Binder design against the SAV-6107-like HEPN domain-containing protein of Rarobacter faecitabidus

Target sequence: MVELTQAEGAARVRPMRHVPVRRPGFDLVRRAEDELTAARSAEDAESAYIYGHLAALRYAAAVLAALGPALRRSRSKSVWVQLADRAPQFAHWAAIFEESSRTRSALEAGLAVDLSGDQVSRCLRNADEFGAEVTTFVDVLSHSGEASVPHWSRERFAS

Starting binder: MTVEEKIDKGIGIFSKYAILLNERIEELKEEGESEALIERYEKVARRHEESAKRWLDLKYKMLQ

In silico complex, binder last:
Amino acid sequence: MVELTQAEGAARVRPMRHVPVRRPGFDLVRRAEDELTAARSAEDAESAYIYGHLAALRYAAAVLAALGPALRRSRSKSVWVQLADRAPQFAHWAAIFEESSRTRSALEAGLAVDLSGDQVSRCLRNADEFGAEVTTFVDVLSHSGEASVPHWSRERFAS
Amino acid sequence: MTVEEKIDKGIGIFSKYAILLNERIEELKEEGESEALIERYEKVARRHEESAKRWLDLKYKMLQ
């Protein structure tokens, strides 16, 4: 039996020399993963919630890093506002974590907050699901940036 | 930004990302990545496509 090796996979030409990871935000993804692991191992509900929300913040920052520099006006806004504006596919997550950011801020300020186990579990599940989508997003952008970004997306024209 | 401009921007971003994500899934299959990793990416792709469809439906309703 003769097996014919297909050469069609070679249509995607890659440089012979490997450049170190071209995934802006990858370090933030790794840090978020570590913080989520710490949240799961936390001794109490407050620490679990704080670490879980911190992981979400780093995931959001990873998306923004992967998208590149923000417009000047956007830079003064919260990371959640910036995320929803620049990456509408994450707008649902931005709303969830912007609301929970008030709880995290109160906990860090030492205010009494009555956290249920369900609230903590939901925060960690949300951070995990958001993180999976962010990790996929950063990977996709890292492998697509040189091949097929449409020229029409540039805002070259100002009247 | 008007509501219509935000919807159009969102649809454009959804469409662009969907194309790149599906291309990446095919690359992972060609590279022989685990079925578990590919399934994770495909789940993200399905959720994304469902969200994009809802945004498109909203735009069509606005044009009526």

All structures and binding effects described here were predicted by computation, and none was measured.

Round 1. With K9R and E31N, both in the binder's first helix, computed binding went up. K9 had grazed the target's D85, whereas R9 found no lasting partner, and position 31 had none before or after. The binder settled differently, but these contacts did not explain the gain. This design became the baseline.

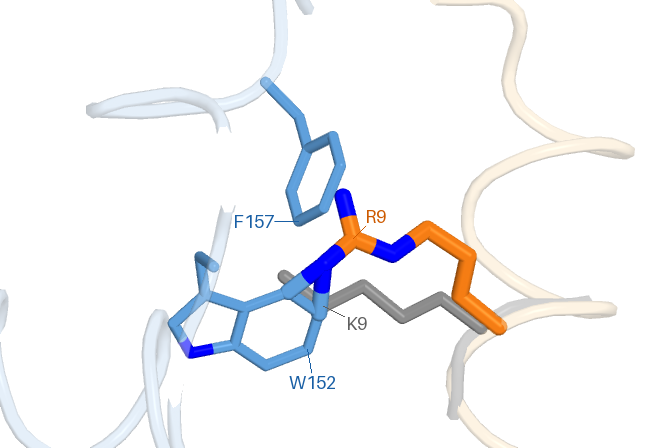
K9R near target W152 and F157, with the old binder overlaid on the new pose, old side chain gray, new one orange and target residues blue. Dashes in these pictures mark polar contacts in a single prediction; the discussion ignores those that don't recur across predictions.

Round 2. R9L and R40F were predicted to be severely damaging. R9 had been free, and R40, in the second helix, had only brushed the target's T135. Exchanging both charges for hydrophobic groups left the binder without a reliable placement, which so little lost contact could not explain.

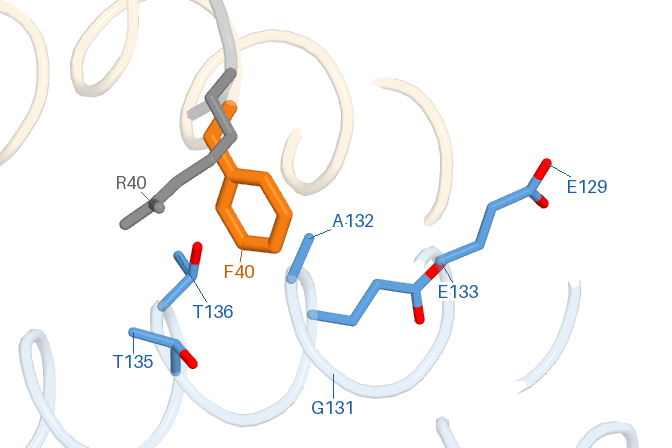
R40F overlaid on the earlier pose, near target E133, T135 and T136.

Round 3. K6E, R9W, K16N and M62Y left predicted affinity about level. The large ring of W9 lay against the target's P88, W152, S153, R154 and F157, and the residue hydrogen-bonded to the W152 backbone. However, K16N gave up a salt bridge to target E146, and the binder's V44 and R47 lost contacts as it moved. Gains and losses may have cancelled. Positions 6 and 62 stayed unengaged, and the baseline stood.

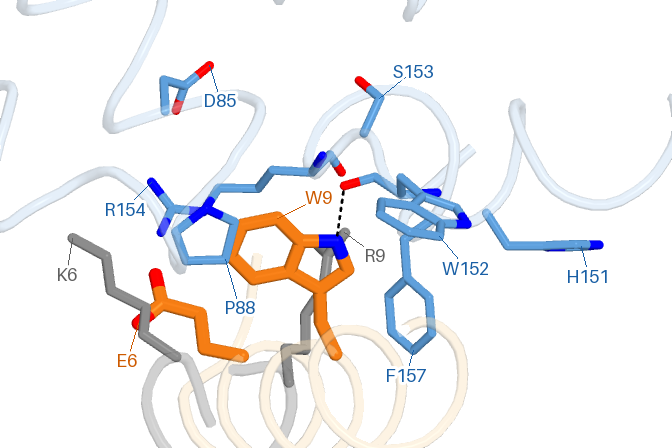
R9W and K6E, with target P88, W152, R154 and F157.

Round 4. Computed binding fell sharply with R9V, L20S, L21Y and Y41N, and no dependable complex emerged. L20 had rested against the target's S144 and E146, and L21 had skimmed T136 and V140. Y41 had covered target T136 while hydrogen-bonding to D139. Asparagine lacks that reach and ring surface, a plausible cost, though any of the four could have contributed.

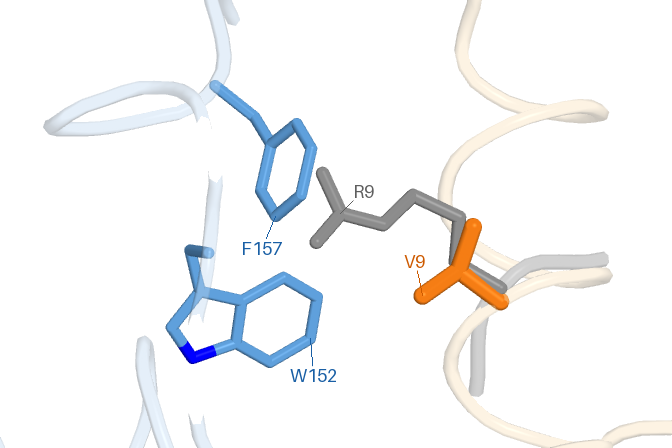
R9V overlaid on the earlier pose, near target W152 and F157.

Round 5. R40A with Y41F gave a much lower predicted affinity and an uncertain placement. Phenylalanine kept the ring but lacked the hydroxyl that had bonded to the target's D139, suggesting that this bond mattered. Yet R40, despite its faint contact with target T135, had also been replaced in round 2, so its loss remained a suspect.

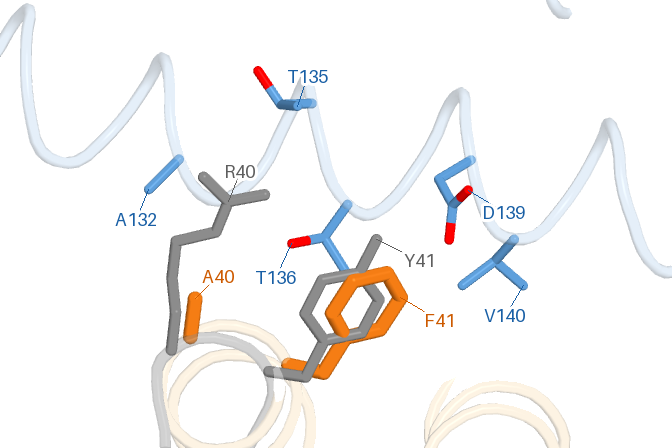
Y41F and R40A overlaid on the earlier pose, near target T135, T136 and D139.

Round 6. D8E and G12A were predicted to be advantageous. Neither position held on to the target before or after, although the binder repositioned. Alanine favors a helix more than glycine does, and glutamate more than aspartate, so a steadier first helix was one possible reason. Both entered the baseline, in which R9 now hydrogen-bonded to the backbone of target D85.

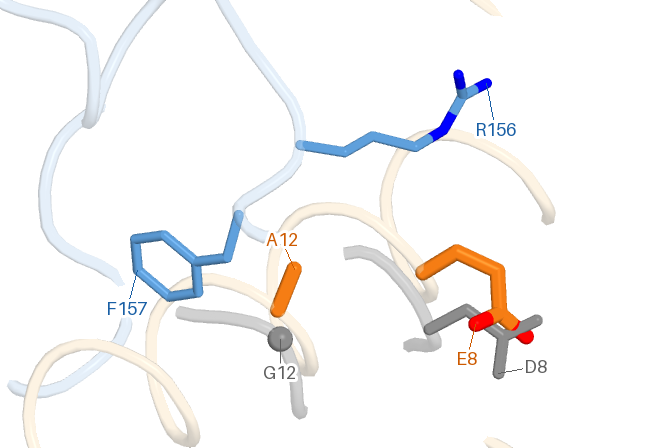
G12A and D8E, with target R156 and F157.

Round 7. R9Q and F14Y drove computed binding far down. Q9 lost the bond to the target's D85. F14 had touched both P88 and Q89 in a target loop, but Y14 kept only Q89, perhaps because the added hydroxyl fitted poorly there. The binder slid, and K16 left target W152. New contacts from binder L20 and R40 evidently did not compensate.

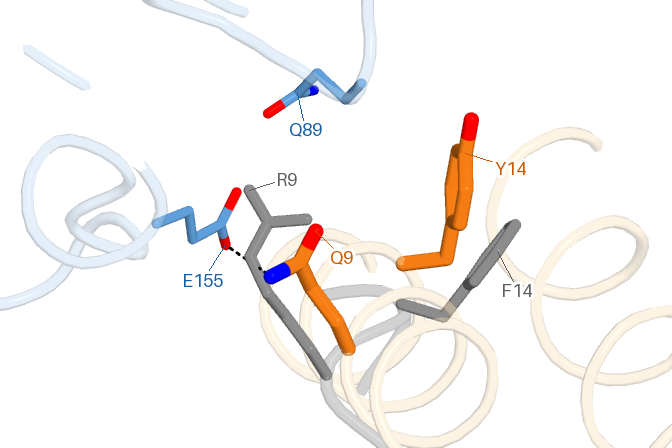
R9Q and F14Y near target Q89 and E155, with the old binder overlaid on the new pose.

Round 8. Predicted affinity was lower with R9K, G10K, A12G and N31E, even though contacts appeared. K9 traded the bond to target D85 for contact with F157, K10 leaned on P88, and E31 formed a salt bridge with the target's R17. Meanwhile, binder V44 came away from target E133 and T136, and Y41 lay less closely against D139. That loosening, or the return of a flexible glycine, may have outweighed the additions.

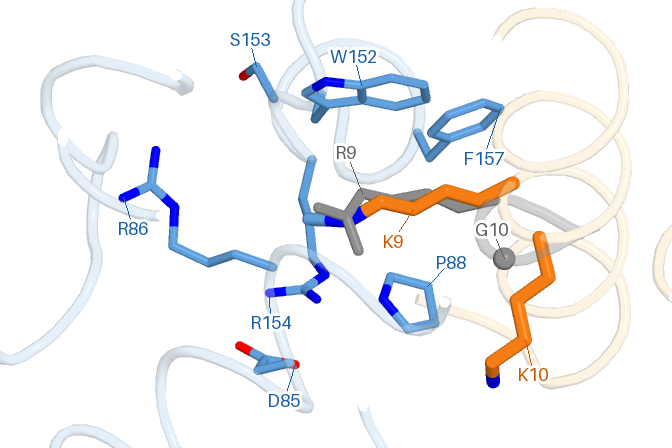
R9K and G10K, with target D85, P88, W152 and F157.

Round 9. G10Y, I13F, R40Y and Y41R were predicted to be highly damaging, leaving the binding arrangement unresolved. G10 had sat beside the target's P88, and I13 against P88 and W152, so two new rings may have crowded this area. The variant also lacked R40 and the tyrosine that had engaged target T136 and D139, so no single cause stood out.

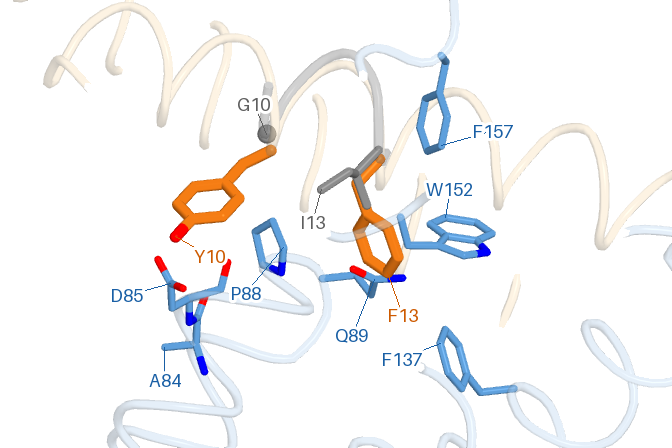
I13F and G10Y overlaid on the earlier pose, near target P88, Q89 and W152.

Round 10. K16N, N31E and V44L raised computed binding. L44 met the same target residues as valine had, E133 and T136, possibly fitting better through its longer reach and stronger helix preference. N16 exchanged contact with target W152 for a light touch on H151, and E31 was free. As the binder adjusted, L21 gained target V140, while R47 lost a salt bridge to E129 and Y41 eased away from D139 but kept its hydrogen bond. All three replacements were carried forward, their separate effects unknown.

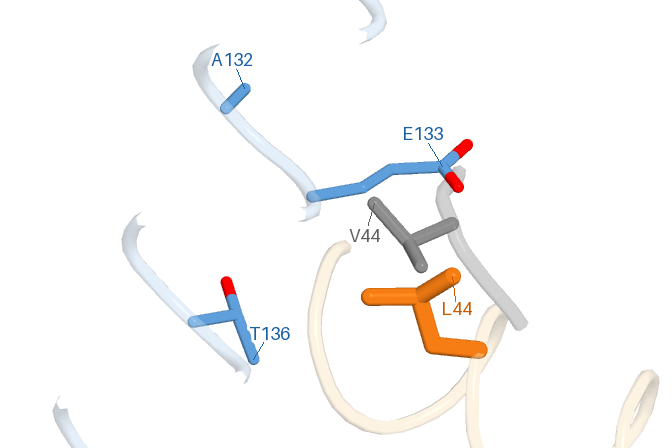
V44L, with target A132, E133 and T136.

Round 11. R9Y, I13V, R47E and L58V were predicted to be tolerated, with little net change. Y9 hydrogen-bonded to the backbone of target R86 instead of D85 and spread across P88, W152 and R156. The smaller V13 kept P88 and added W152, while position 58 stayed unengaged. Reversing the charge at binder position 47 broke its salt bridge to target E133, possibly offsetting those gains. The baseline was retained.

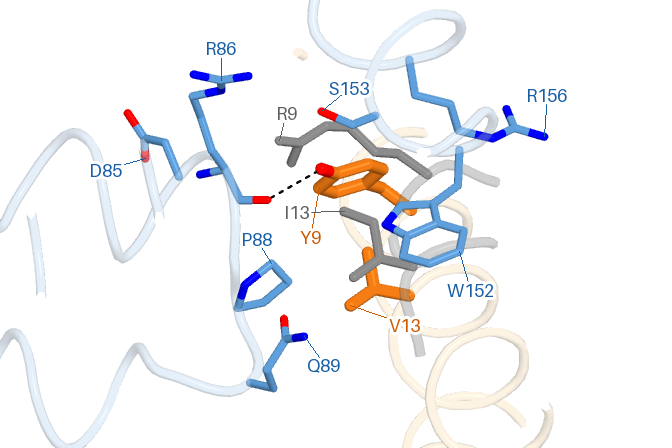
R9Y and I13V, with target R86, P88, W152 and R156.

Round 12. With R9Y, L20I, E27L and Y41G, predicted affinity was far lower, and the binder could not be placed with confidence. Y9 had just been accommodated, which pointed toward the other replacements. L20 had touched the target's S144, and E27 had grazed H143. The clearest loss was Y41, since glycine could neither cover target T136 nor reach D139, and might also have weakened the helix.

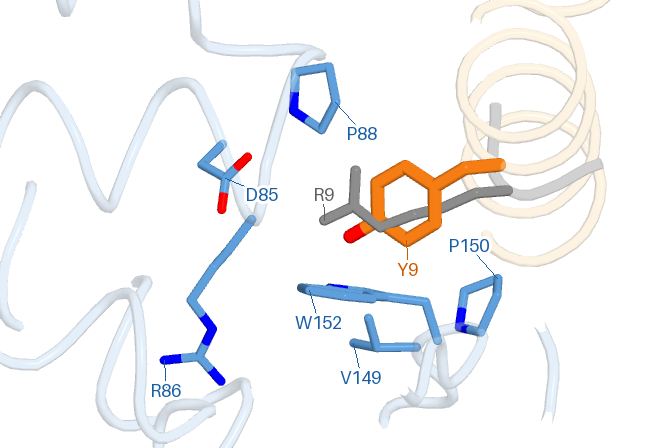
R9Y, with target D85, R86, P88 and W152.

Round 13. Computed binding dropped steeply after E5A, Y17A and L21K, with no trustworthy placement. E5 had been free, but Y17 had lain against the target's F137 and V140, and L21 against V140. Removing a ring and putting a charge beside this hydrophobic patch probably undid much of the packing.

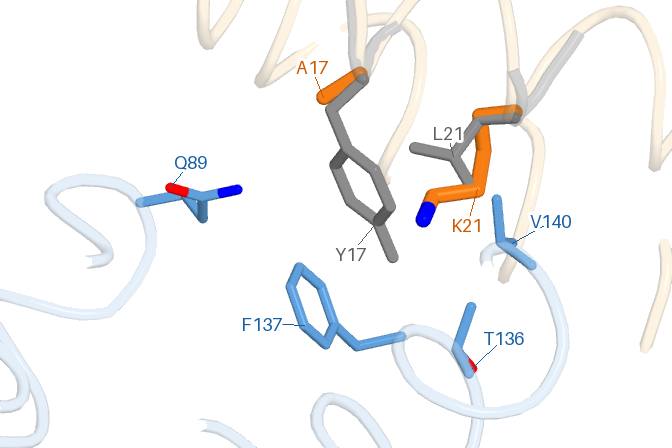
Y17A and L21K overlaid on the earlier pose, near target F137 and V140.

Round 14. M1L and L44I were predicted to be damaging. Position 1 touched nothing steadily, and I44 still met the target's E133 and T136. However, the binder moved: R9 gained target P88, but F14 lost it, L21 lost V140 and H48 lost Q89. Isoleucine, like valine, branches close to the backbone, which may have suited this spot less well than leucine's shape.

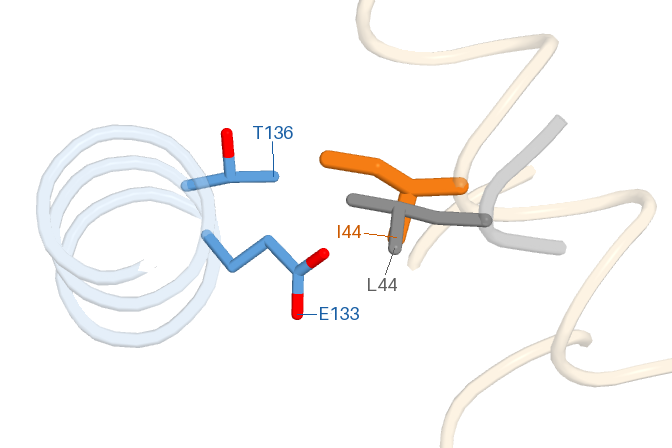
L44I, with target E133 and T136.

Round 15. R9K and Y17R made predicted affinity much lower and left the complex ill-defined. R9 had bonded to the backbone of target D85, but lysine there had been compatible with a defined complex before. The likelier culprit was Y17R, which substituted a flexible, charged chain for the ring lying on the target's F137 and V140.

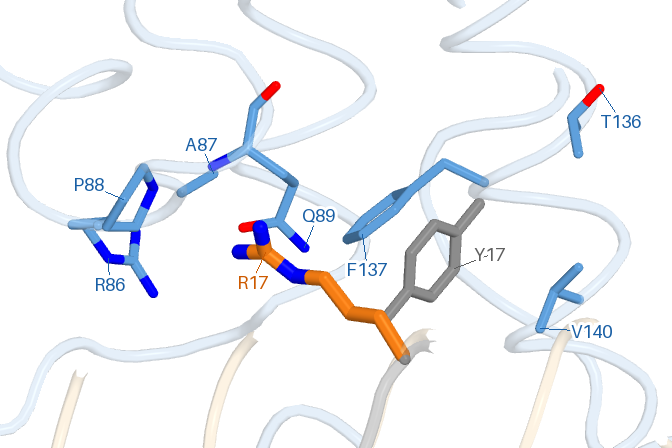
Y17R overlaid on the earlier pose, near target Q89, F137 and V140.

Round 16. E8F and E30Q made no appreciable difference to computed binding. Neither first-helix position had a persistent target partner before or after, so even a new aromatic ring apparently added nothing. Neither replacement was kept.

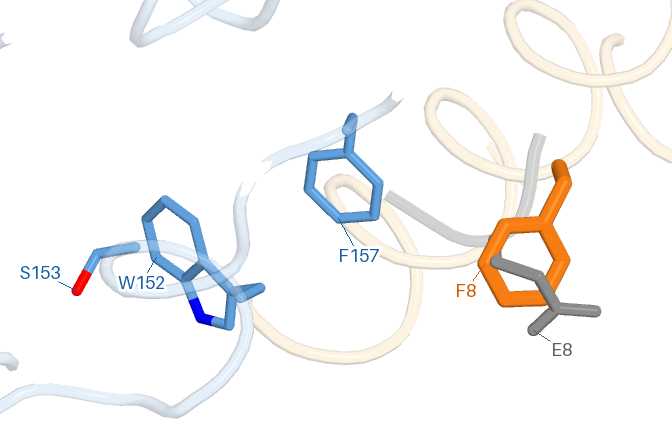
E8F, with target W152, S153 and F157.

Round 17. R9A, I13A, N16T and H48N were predicted to be advantageous. A9 gave up the bond to target D85 and only skimmed P88 and W152. A13 kept P88, added W152 and made a backbone hydrogen bond to Q89, while T16 nestled against H151 and W152. N48 had less contact with target Q89 than histidine had, but Y17 gained Q89 and Y41 gained V140. Smaller side chains may have let the first helix sit closer, though none was tested alone. All four joined the baseline.

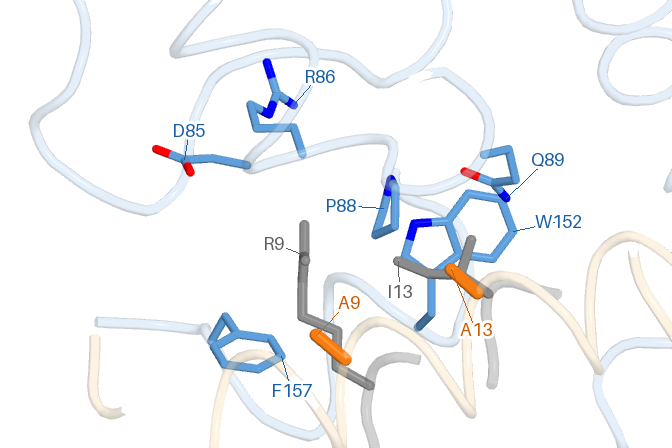
I13A and R9A, with target P88, Q89 and W152.

That last design was the best overall, with a confidently modelled interface and far higher predicted affinity than the start. It differed from the starting binder by D8E, K9A, G12A, I13A, K16T, V44L and H48N.

Final binder: MTVEEKIEAGIAAFSTYAILLNERIEELKEEGESEALIERYEKLARRNEESAKRWLDLKYKMLQ

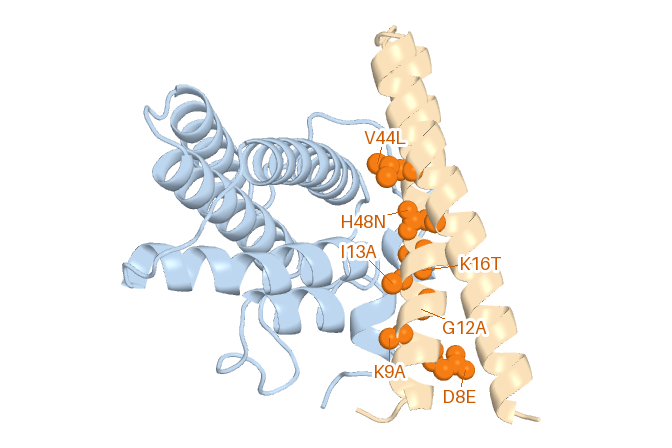
The final complex, target pale blue and binder pale orange, with side chains that differ from the start as orange spheres.

For this target, the predictions favored nonpolar packing along the helix bearing T136, F137 and V140, supplied by the binder's Y17, L21, Y41 and L44, with L20 beside target S144. Polar partners bordered that patch: binder Y41 and R24 engaged target D139, R47 paired with E133, and E30 and E31 paired with the target's R17. Around the target's P88, Q89, H151 and W152, the favored combination was small side chains, alanine at binder positions 9, 12 and 13 and threonine at 16, alongside F14. Large rings at position 9 added contacts without a net predicted gain.

The predictions argued against replacing the binder's Y17, Y41 or R40, or its leucines at 20 and 21, since every variant doing so lost a reliable placement. They also disfavored designs with bulk at binder position 10, tyrosine at 14 or isoleucine at 44. Because replacements always came in groups, these preferences remained inferences about individual positions.